Reading the interface between a minibinder and LolA

A methionine sits on a loop of LolA, the bacterial outer membrane lipoprotein carrier protein, offering a flexible, nonpolar side chain amid many charged ones. That surface is our target, and our binder is a 64-residue miniprotein. Every structure and outcome here is computationally predicted, and none has been tested by experiment.

Target sequence: MPATATLIASLRRAPPADTVYAEVRFLHMLRRPMLLRGQLHYGGAGQLGKRVEVPYRETTTISGSEVSVQREGKVERKFSLERAPELGALLGGFSALLGGDAAALNRDFVVVAMQHNADWRLTLTPRSPVLAKQLKSMTVDGRANEPRCFTLDETDGDASTMLLGELAQSALGEPPTRAAVTKLCSGDTR

Starting binder: MDDIIIDKASLLKAEKYENYYRMYYLVEYNGKKYYIAVDFPDDVYPTDKEILEKIRKKLKEKLK

Structure prediction before any mutation:
Amino acid sequence: MPATATLIASLRRAPPADTVYAEVRFLHMLRRPMLLRGQLHYGGAGQLGKRVEVPYRETTTISGSEVSVQREGKVERKFSLERAPELGALLGGFSALLGGDAAALNRDFVVVAMQHNADWRLTLTPRSPVLAKQLKSMTVDGRANEPRCFTLDETDGDASTMLLGELAQSALGEPPTRAAVTKLCSGDTR
Amino acid sequence: MDDIIIDKASLLKAEKYENYYRMYYLVEYNGKKYYIAVDFPDDVYPTDKEILEKIRKKLKEKLK
Repeated sequence: MPATATLIASLRRAPPADTVYAEVRFLHMLRRPMLLRGQLHYGGAGQLGKRVEVPYRETTTISGSEVSVQREGKVERKFSLERAPELGALLGGFSALLGGDAAALNRDFVVVAMQHNADWRLTLTPRSPVLAKQLKSMTVDGRANEPRCFTLDETDGDASTMLLGELAQSALGEPPTRAAVTKLCSGDTR
Repeated sequence: MDDIIIDKASLLKAEKYENYYRMYYLVEYNGKKYYIAVDFPDDVYPTDKEILEKIRKKLKEKLK
């Protein structure tokens, strides 16, 4: 097997799998990045969940093509991924990664892998012109068989990074910066 | 473009209408608070960027 496909296969998670996260959203319209904390849920192919616990409580559940979003005390919103194919492709990529499915990833993304010792980075560039108008790349940083960060870079310069597991508990600075988060994710914390 | 940079935007409530949601935000900008409502179709889940863009436009109108 090619080295990239072997790496992706090694990332396979047996459902159910849960992990804690910290998410930093760098939005050009905001002076301070958004910082969210909570838990992620992988329930197998087409089954994903995201719970925000701080600074508010919100649950997003993906089941097949249906997305449900419920913020505590607010009206539940539901929609179909068929009406948001860009989001569908992104979530499909996330699901394929956690399923260890390199073929599925390559259908929707150009995948480039870099490895140095146990540290690795996957850079996913969208193949769809529609998604590429909004998303420049999706980057996954990890060590051994563990993804540690998931970064979305948008074409307008906005970015978000989701730090997973042990990295979710890292000190992020006040305010967090893109450079500091990138350094944590690339393994330059030492 | 000489665009506004918002300090913080907090969702206060969302109200469902026949074919759209109206989302109400408390927006902090340069030490002041603004109450801003933005609308989205009921079959769309707007991104943070889409929400902030609508908020920014309405905030610009209030600052004129």

Each trial makes swaps in the parent, the best binder so far, and they carry forward only if the variant becomes the new parent.

Problem 1. On the binder's first strand, Leu11 rests on target Arg71 and Lys13 grazes target Lys74. On its helix, Lys49 forms salt bridges with target Glu154 and Asp156. What does L11V+K13A+K49E do?

Solution. Predicted affinity falls sharply, and the binder cannot be placed reliably. Glutamate facing two acids suggests repulsion, though the other swaps may contribute.

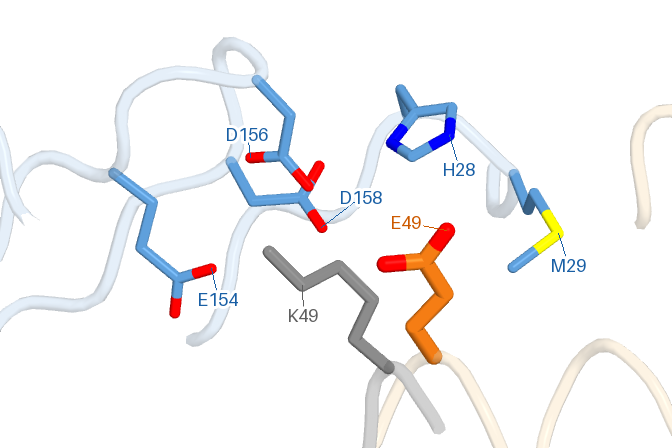
K49E near target Glu154, Asp156 and Asp158, with the old side chain gray, the new one orange and target residues blue. The close-ups each come from a single predicted structure, whose polar contacts are dashed; a bond that most other predictions lack is treated as absent in the text.

Problem 2. Binder loop residue Ile5 lies against target Leu30 and Arg31, while strand residues Ala14 and Met23 just reach target Lys74 and Arg77, respectively. What follows from I5L+A14I+M23F?

Solution. The modelled interface improves greatly, and this becomes the parent. Leu5 meets target Met29 and Arg31, Ile14 covers target Lys74 and Val75, and Phe23 lies on target Arg77. Lysine and arginine have long hydrocarbon stems, so burying them plausibly helps, but no swap can be credited alone.

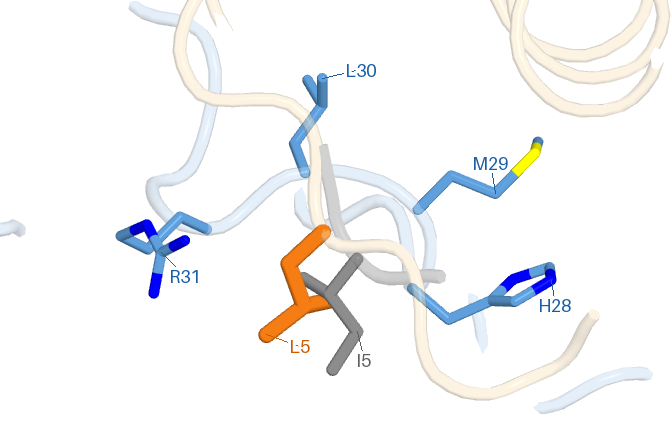
I5L beside target Met29, Leu30 and Arg31.

Problem 3. Binder Leu11 now touches target Arg71 and Lys74, and Lys49 pairs with target Glu154, Asp156 and Asp158. How does L11F+K49F fare?

Solution. The predicted effect is strongly negative. Phe11 reaches target Tyr56, Arg71 and Glu72, and Phe49 meets target His28 and Met29. That packing apparently cannot repay the loss of the lysine's salt bridges and of polar contacts elsewhere.

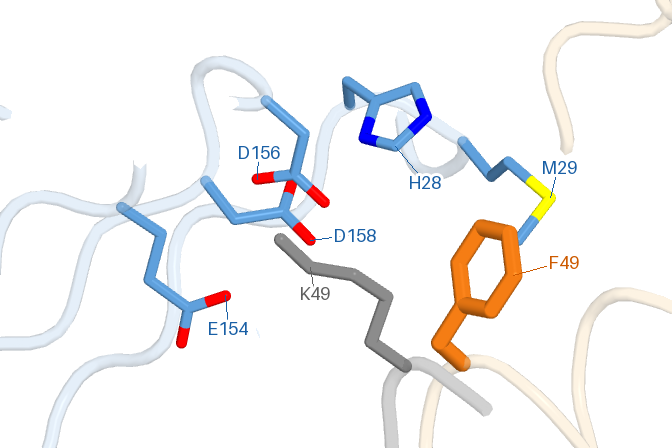
K49F with target His28, Met29, Glu154, Asp156 and Asp158.

Problem 4. Binder loop residue Ile4 skims target Met29, helix residue Arg56 leans on it, and Lys49 holds the three target acids. What about I4V+K49R+R56Y?

Solution. Predicted affinity falls. Val4 makes no lasting contact, Tyr56 stays on target Met29, and Arg49 bridges only target Glu154 and Asp156. Arginine's broad tip may fit this cluster less well than lysine's compact one.

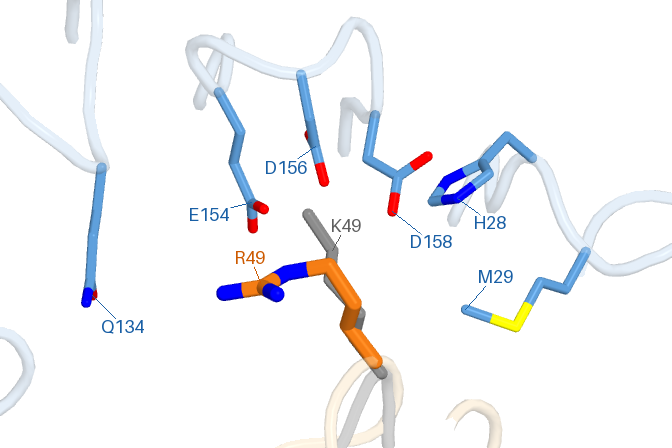
K49R facing target Glu154, Asp156 and Asp158.

Problem 5. Tyr45, in a binder loop, contacts target Val69 and Phe79, while helix residue Glu53 touches target Met29. Where does Y45V+E53M lead?

Solution. The predicted effect is about neutral, and the parent stays. Val45 keeps only target Phe79, and Met53 remains against target Met29. Either the ring is dispensable or the swaps offset each other.

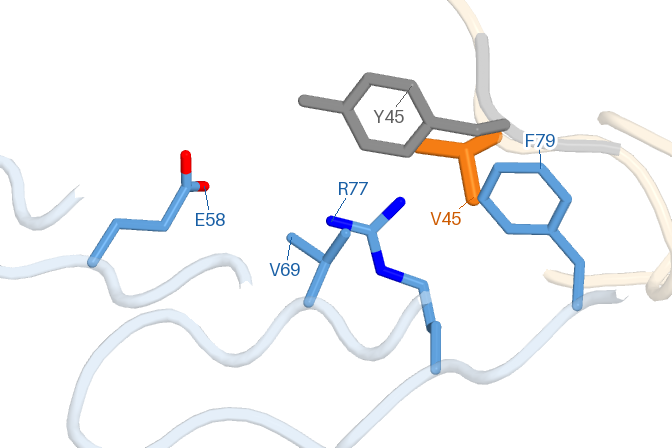
Y45V near target Val69, Arg77 and Phe79.

Problem 6. Binder Ile4 brushes target Met29, and Tyr24, on the second strand, has no regular target partner. What comes of I4P+Y24F?

Solution. The modelled interface is essentially unchanged. Pro4 and Phe24 are as uninvolved as their predecessors, which probably explains the tolerance.

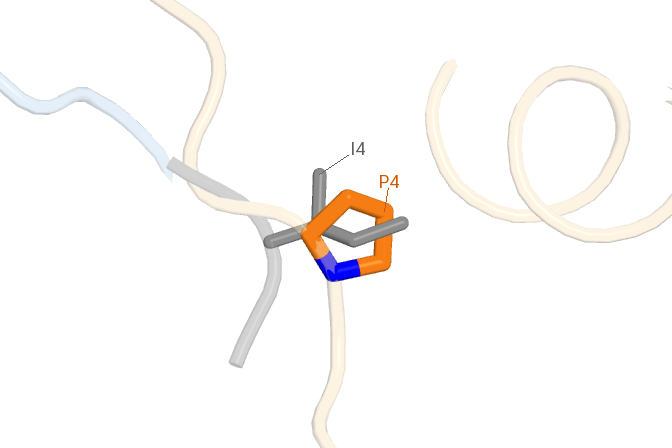
I4P, with no target residue near enough to draw.

Problem 7. Binder loop residue Asp43 forms a salt bridge with target Arg83. On the helix, Leu52 contacts target Met29 and Leu30, and Glu53 shares that methionine. What does D43W+L52I+E53V bring?

Solution. The modelled interface deteriorates. Ile52 and Val53 keep the same partners, while Trp43 merely rests on target Arg83. The lost charge pair is one suspect; another is that isoleucine and valine, branched near the backbone, tend to suit helices less well.

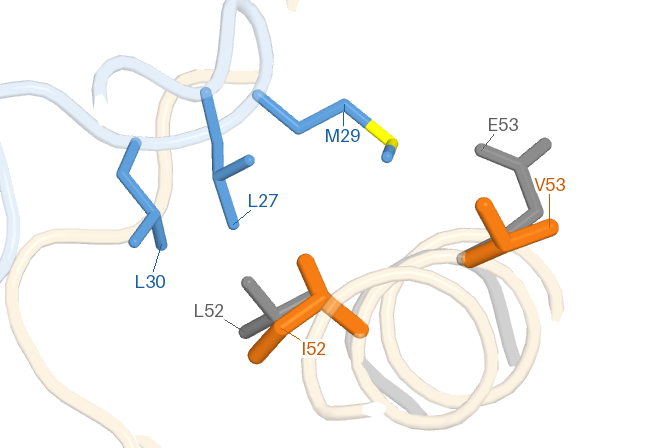
L52I and E53V beside target Leu27, Met29 and Leu30.

Problem 8. Binder Lys13 hardly reaches target Lys74, and Glu53 lies on target Met29. What happens when K13D+E53R reverses both charges?

Solution. Predicted affinity rises, giving a new parent. Asp13 settles against target Lys74, Arg53 keeps target Met29, and binder Tyr45 and Pro46 gain target Val67 and Phe79, respectively. Relief of repulsion between the lysines is plausible, although neither new residue forms a salt bridge.

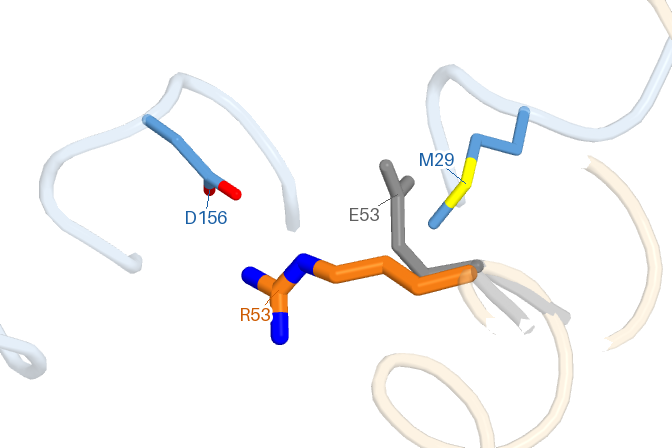
E53R with target Met29 and Asp156.

Problem 9. In the binder's loops, Val44 grazes target Phe79, while Asn19, like strand residue Tyr24, lacks a stable target contact. Does N19G+Y24F+V44I matter?

Solution. Predicted affinity holds about level. Gly19 and Phe24 stay disengaged, and Ile44 still only grazes the target's ring, apparently adding little.

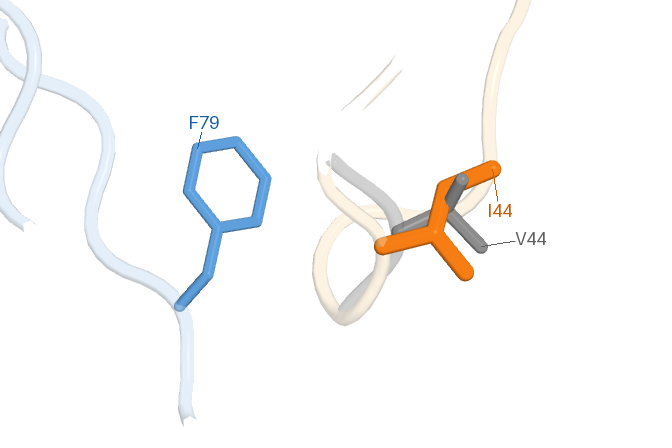
V44I beside target Phe79.

Problem 10. Binder loop residue Ile6 makes backbone hydrogen bonds with target Met29 and Arg31 and lies against target Leu30. Strand residue Leu12 skims target Lys74, and Lys49 engages the target's acids. What of I6K+L12D+K49R?

Solution. The predicted effect is severely negative, with no dependable binding arrangement to inspect. Replacing two nonpolar side chains with charges may upset the backbone pairing or the fold, and Arg49 may add to the cost.

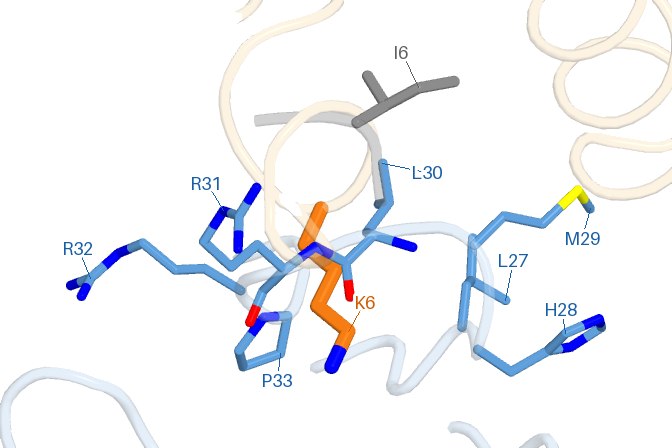
I6K overlaid on the parent's pose, near target Met29, Leu30 and Arg31.

Problem 11. Binder loop residue Glu18 has no consistent target partner, and Val44 brushes target Phe79. How does E18K+V44I compare?

Solution. Little changes in the modelled interface. Lys18 finds no partner and Ile44 stays marginal, so the reversed charge probably lies too far out to count.

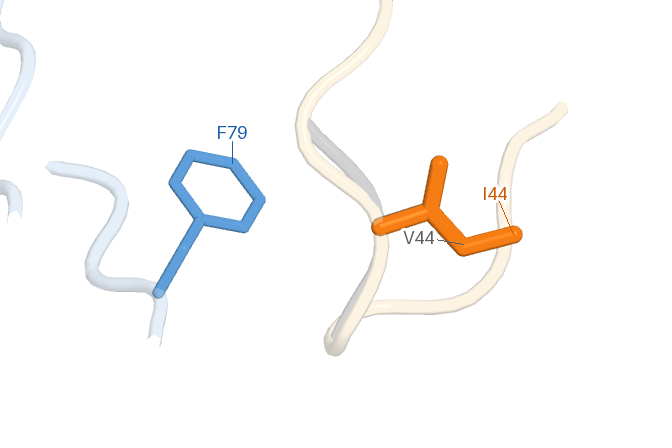
V44I near target Phe79.

Problem 12. With binder Tyr24 off the interface and Val44 at the edge of target Phe79, what does Y24F+V44I do alone?

Solution. The predicted effect is roughly neutral, with unchanged contacts. This suggests the pair hides no sizeable effect of N19G in trial 9.

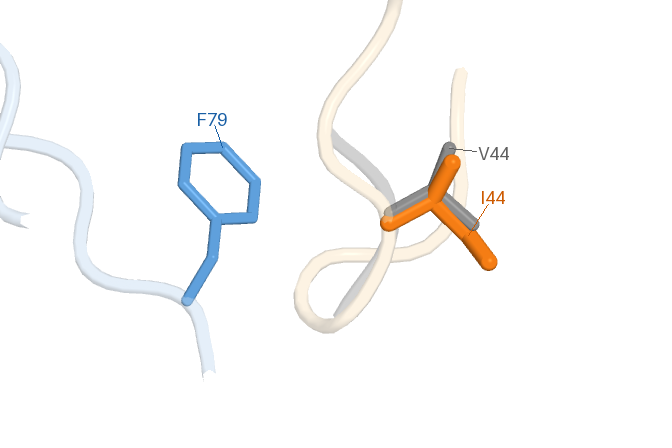
V44I with target Phe79.

Problem 13. Binder loop residue Asn30 hydrogen bonds to target Arg31. What if it changes along with that same pair, in Y24F+N30E+V44I?

Solution. Predicted affinity scarcely moves. Glu30 loses the hydrogen bond and forms no salt bridge, so that bond seems expendable.

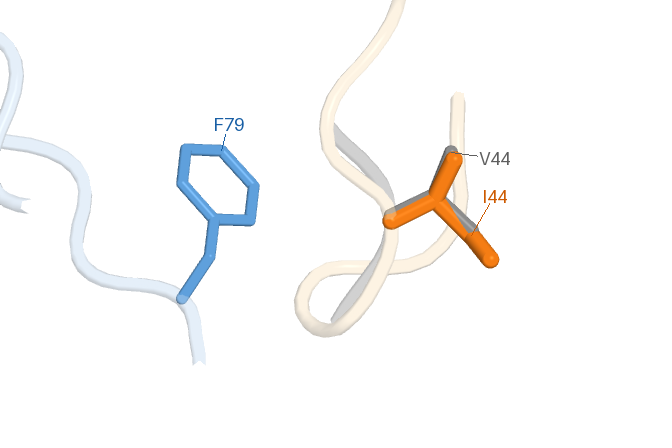
V44I next to target Phe79.

Problem 14. Binder Leu11 rests on target Arg71, and Tyr21, on the second strand, covers target Val75 and Arg77. How does L11E+Y21F turn out?

Solution. The modelled interface deteriorates. Yet Phe21 keeps both partners, and Glu11 retains its packing while adding a salt bridge to target Arg71. The contacts do not explain this result.

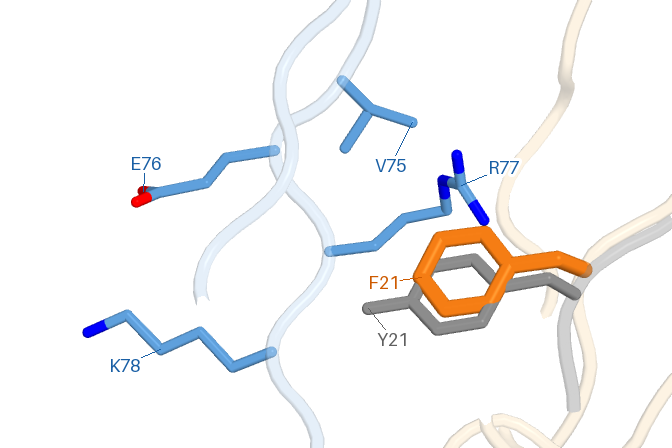
Y21F alongside target Val75, Glu76 and Arg77.

Problem 15. Neither Ser10, on the binder's first strand, nor its terminal Lys64 holds the target, and Val44 skims target Phe79. What does S10P+V44I+K64Q yield?

Solution. Predicted affinity is much the same. No new side chain gains a partner, and even the strand proline appears tolerated.

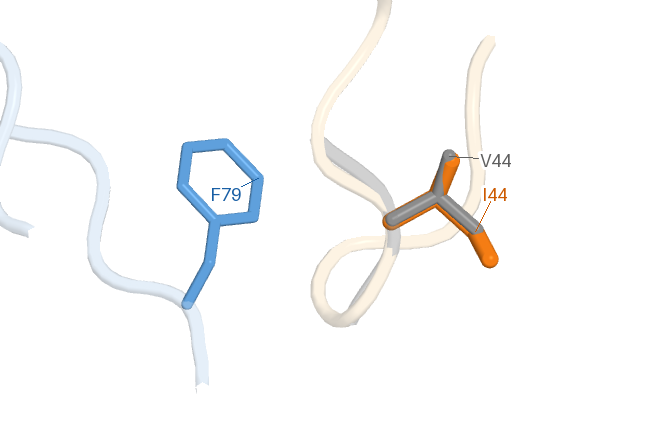
V44I and target Phe79.

Problem 16. Binder Leu5 lies against target Met29 and Arg31, with a backbone hydrogen bond to the latter, and Asp13 touches target Lys74. What follows from L5M+D13Y?

Solution. The predicted effect is negative. Met5 keeps the target's Arg31 but loses its Met29, while Tyr13 stays on target Lys74 without a complementary charge. Either loss could be responsible.

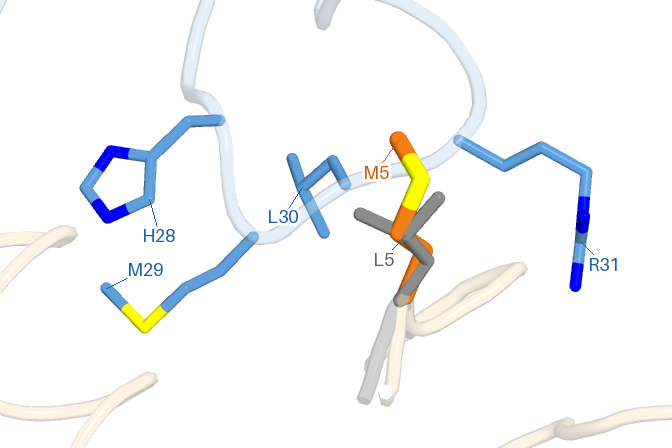
L5M near target Met29, Leu30 and Arg31.

Problem 17. Binder Phe23 covers target Arg77, Lys49 bridges the three target acids, and Arg56 leans on target Met29. What does F23W+K49R+R56G do?

Solution. Predicted affinity falls steeply. Trp23 retains its partner, but Arg49 bridges only target Asp156, and Gly56 hardly reaches target Met29. Lost charge pairs, lost packing and a helix loosened by glycine may all contribute.

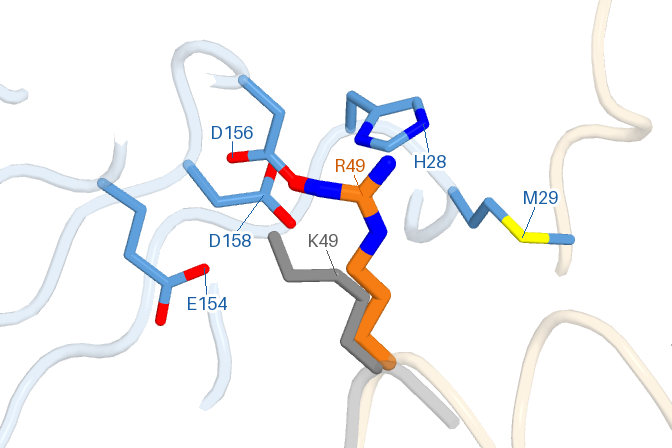
K49R beside target Glu154, Asp156 and Asp158.

The best design overall comes from trial 8 and carries I5L+K13D+A14I+M23F+E53R. Its interface is confidently modelled and greatly improved over the start.

Final binder: MDDILIDKASLLDIEKYENYYRFYYLVEYNGKKYYIAVDFPDDVYPTDKEILRKIRKKLKEKLK

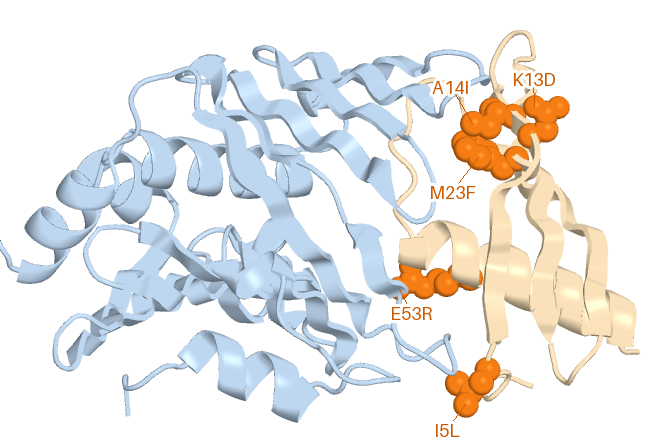
The final complex, target pale blue and binder pale orange, with side chains that differ from the start as orange spheres.

What, then, does LolA want? The predictions favor a binder that grips the target loop from Met29 to Arg31, using the backbone of Ile6, nonpolar Leu5, Ile6 and Leu52, the long side chains of Arg53 and Arg56, and acidic Asp7. Along target Lys74, Val75 and Arg77, they favor bulky nonpolar groups at binder positions 14 and 23, with aspartate at 13, though these arrive in combined swaps. Binder Tyr45 covers the patch around target Phe79, and Asp43 and Asp48 pair with target Arg83 and Arg25.

Most consistently, the predictions favor binder Lys49 facing target Glu154, Asp156 and Asp158. Every variant replacing it fares worse, even with arginine, although each carries other swaps. They also argue against charges at binder positions 6 and 12, replacing Leu11, and glycine at 56, and they offer little reward for adjusting side chains that scarcely meet the target.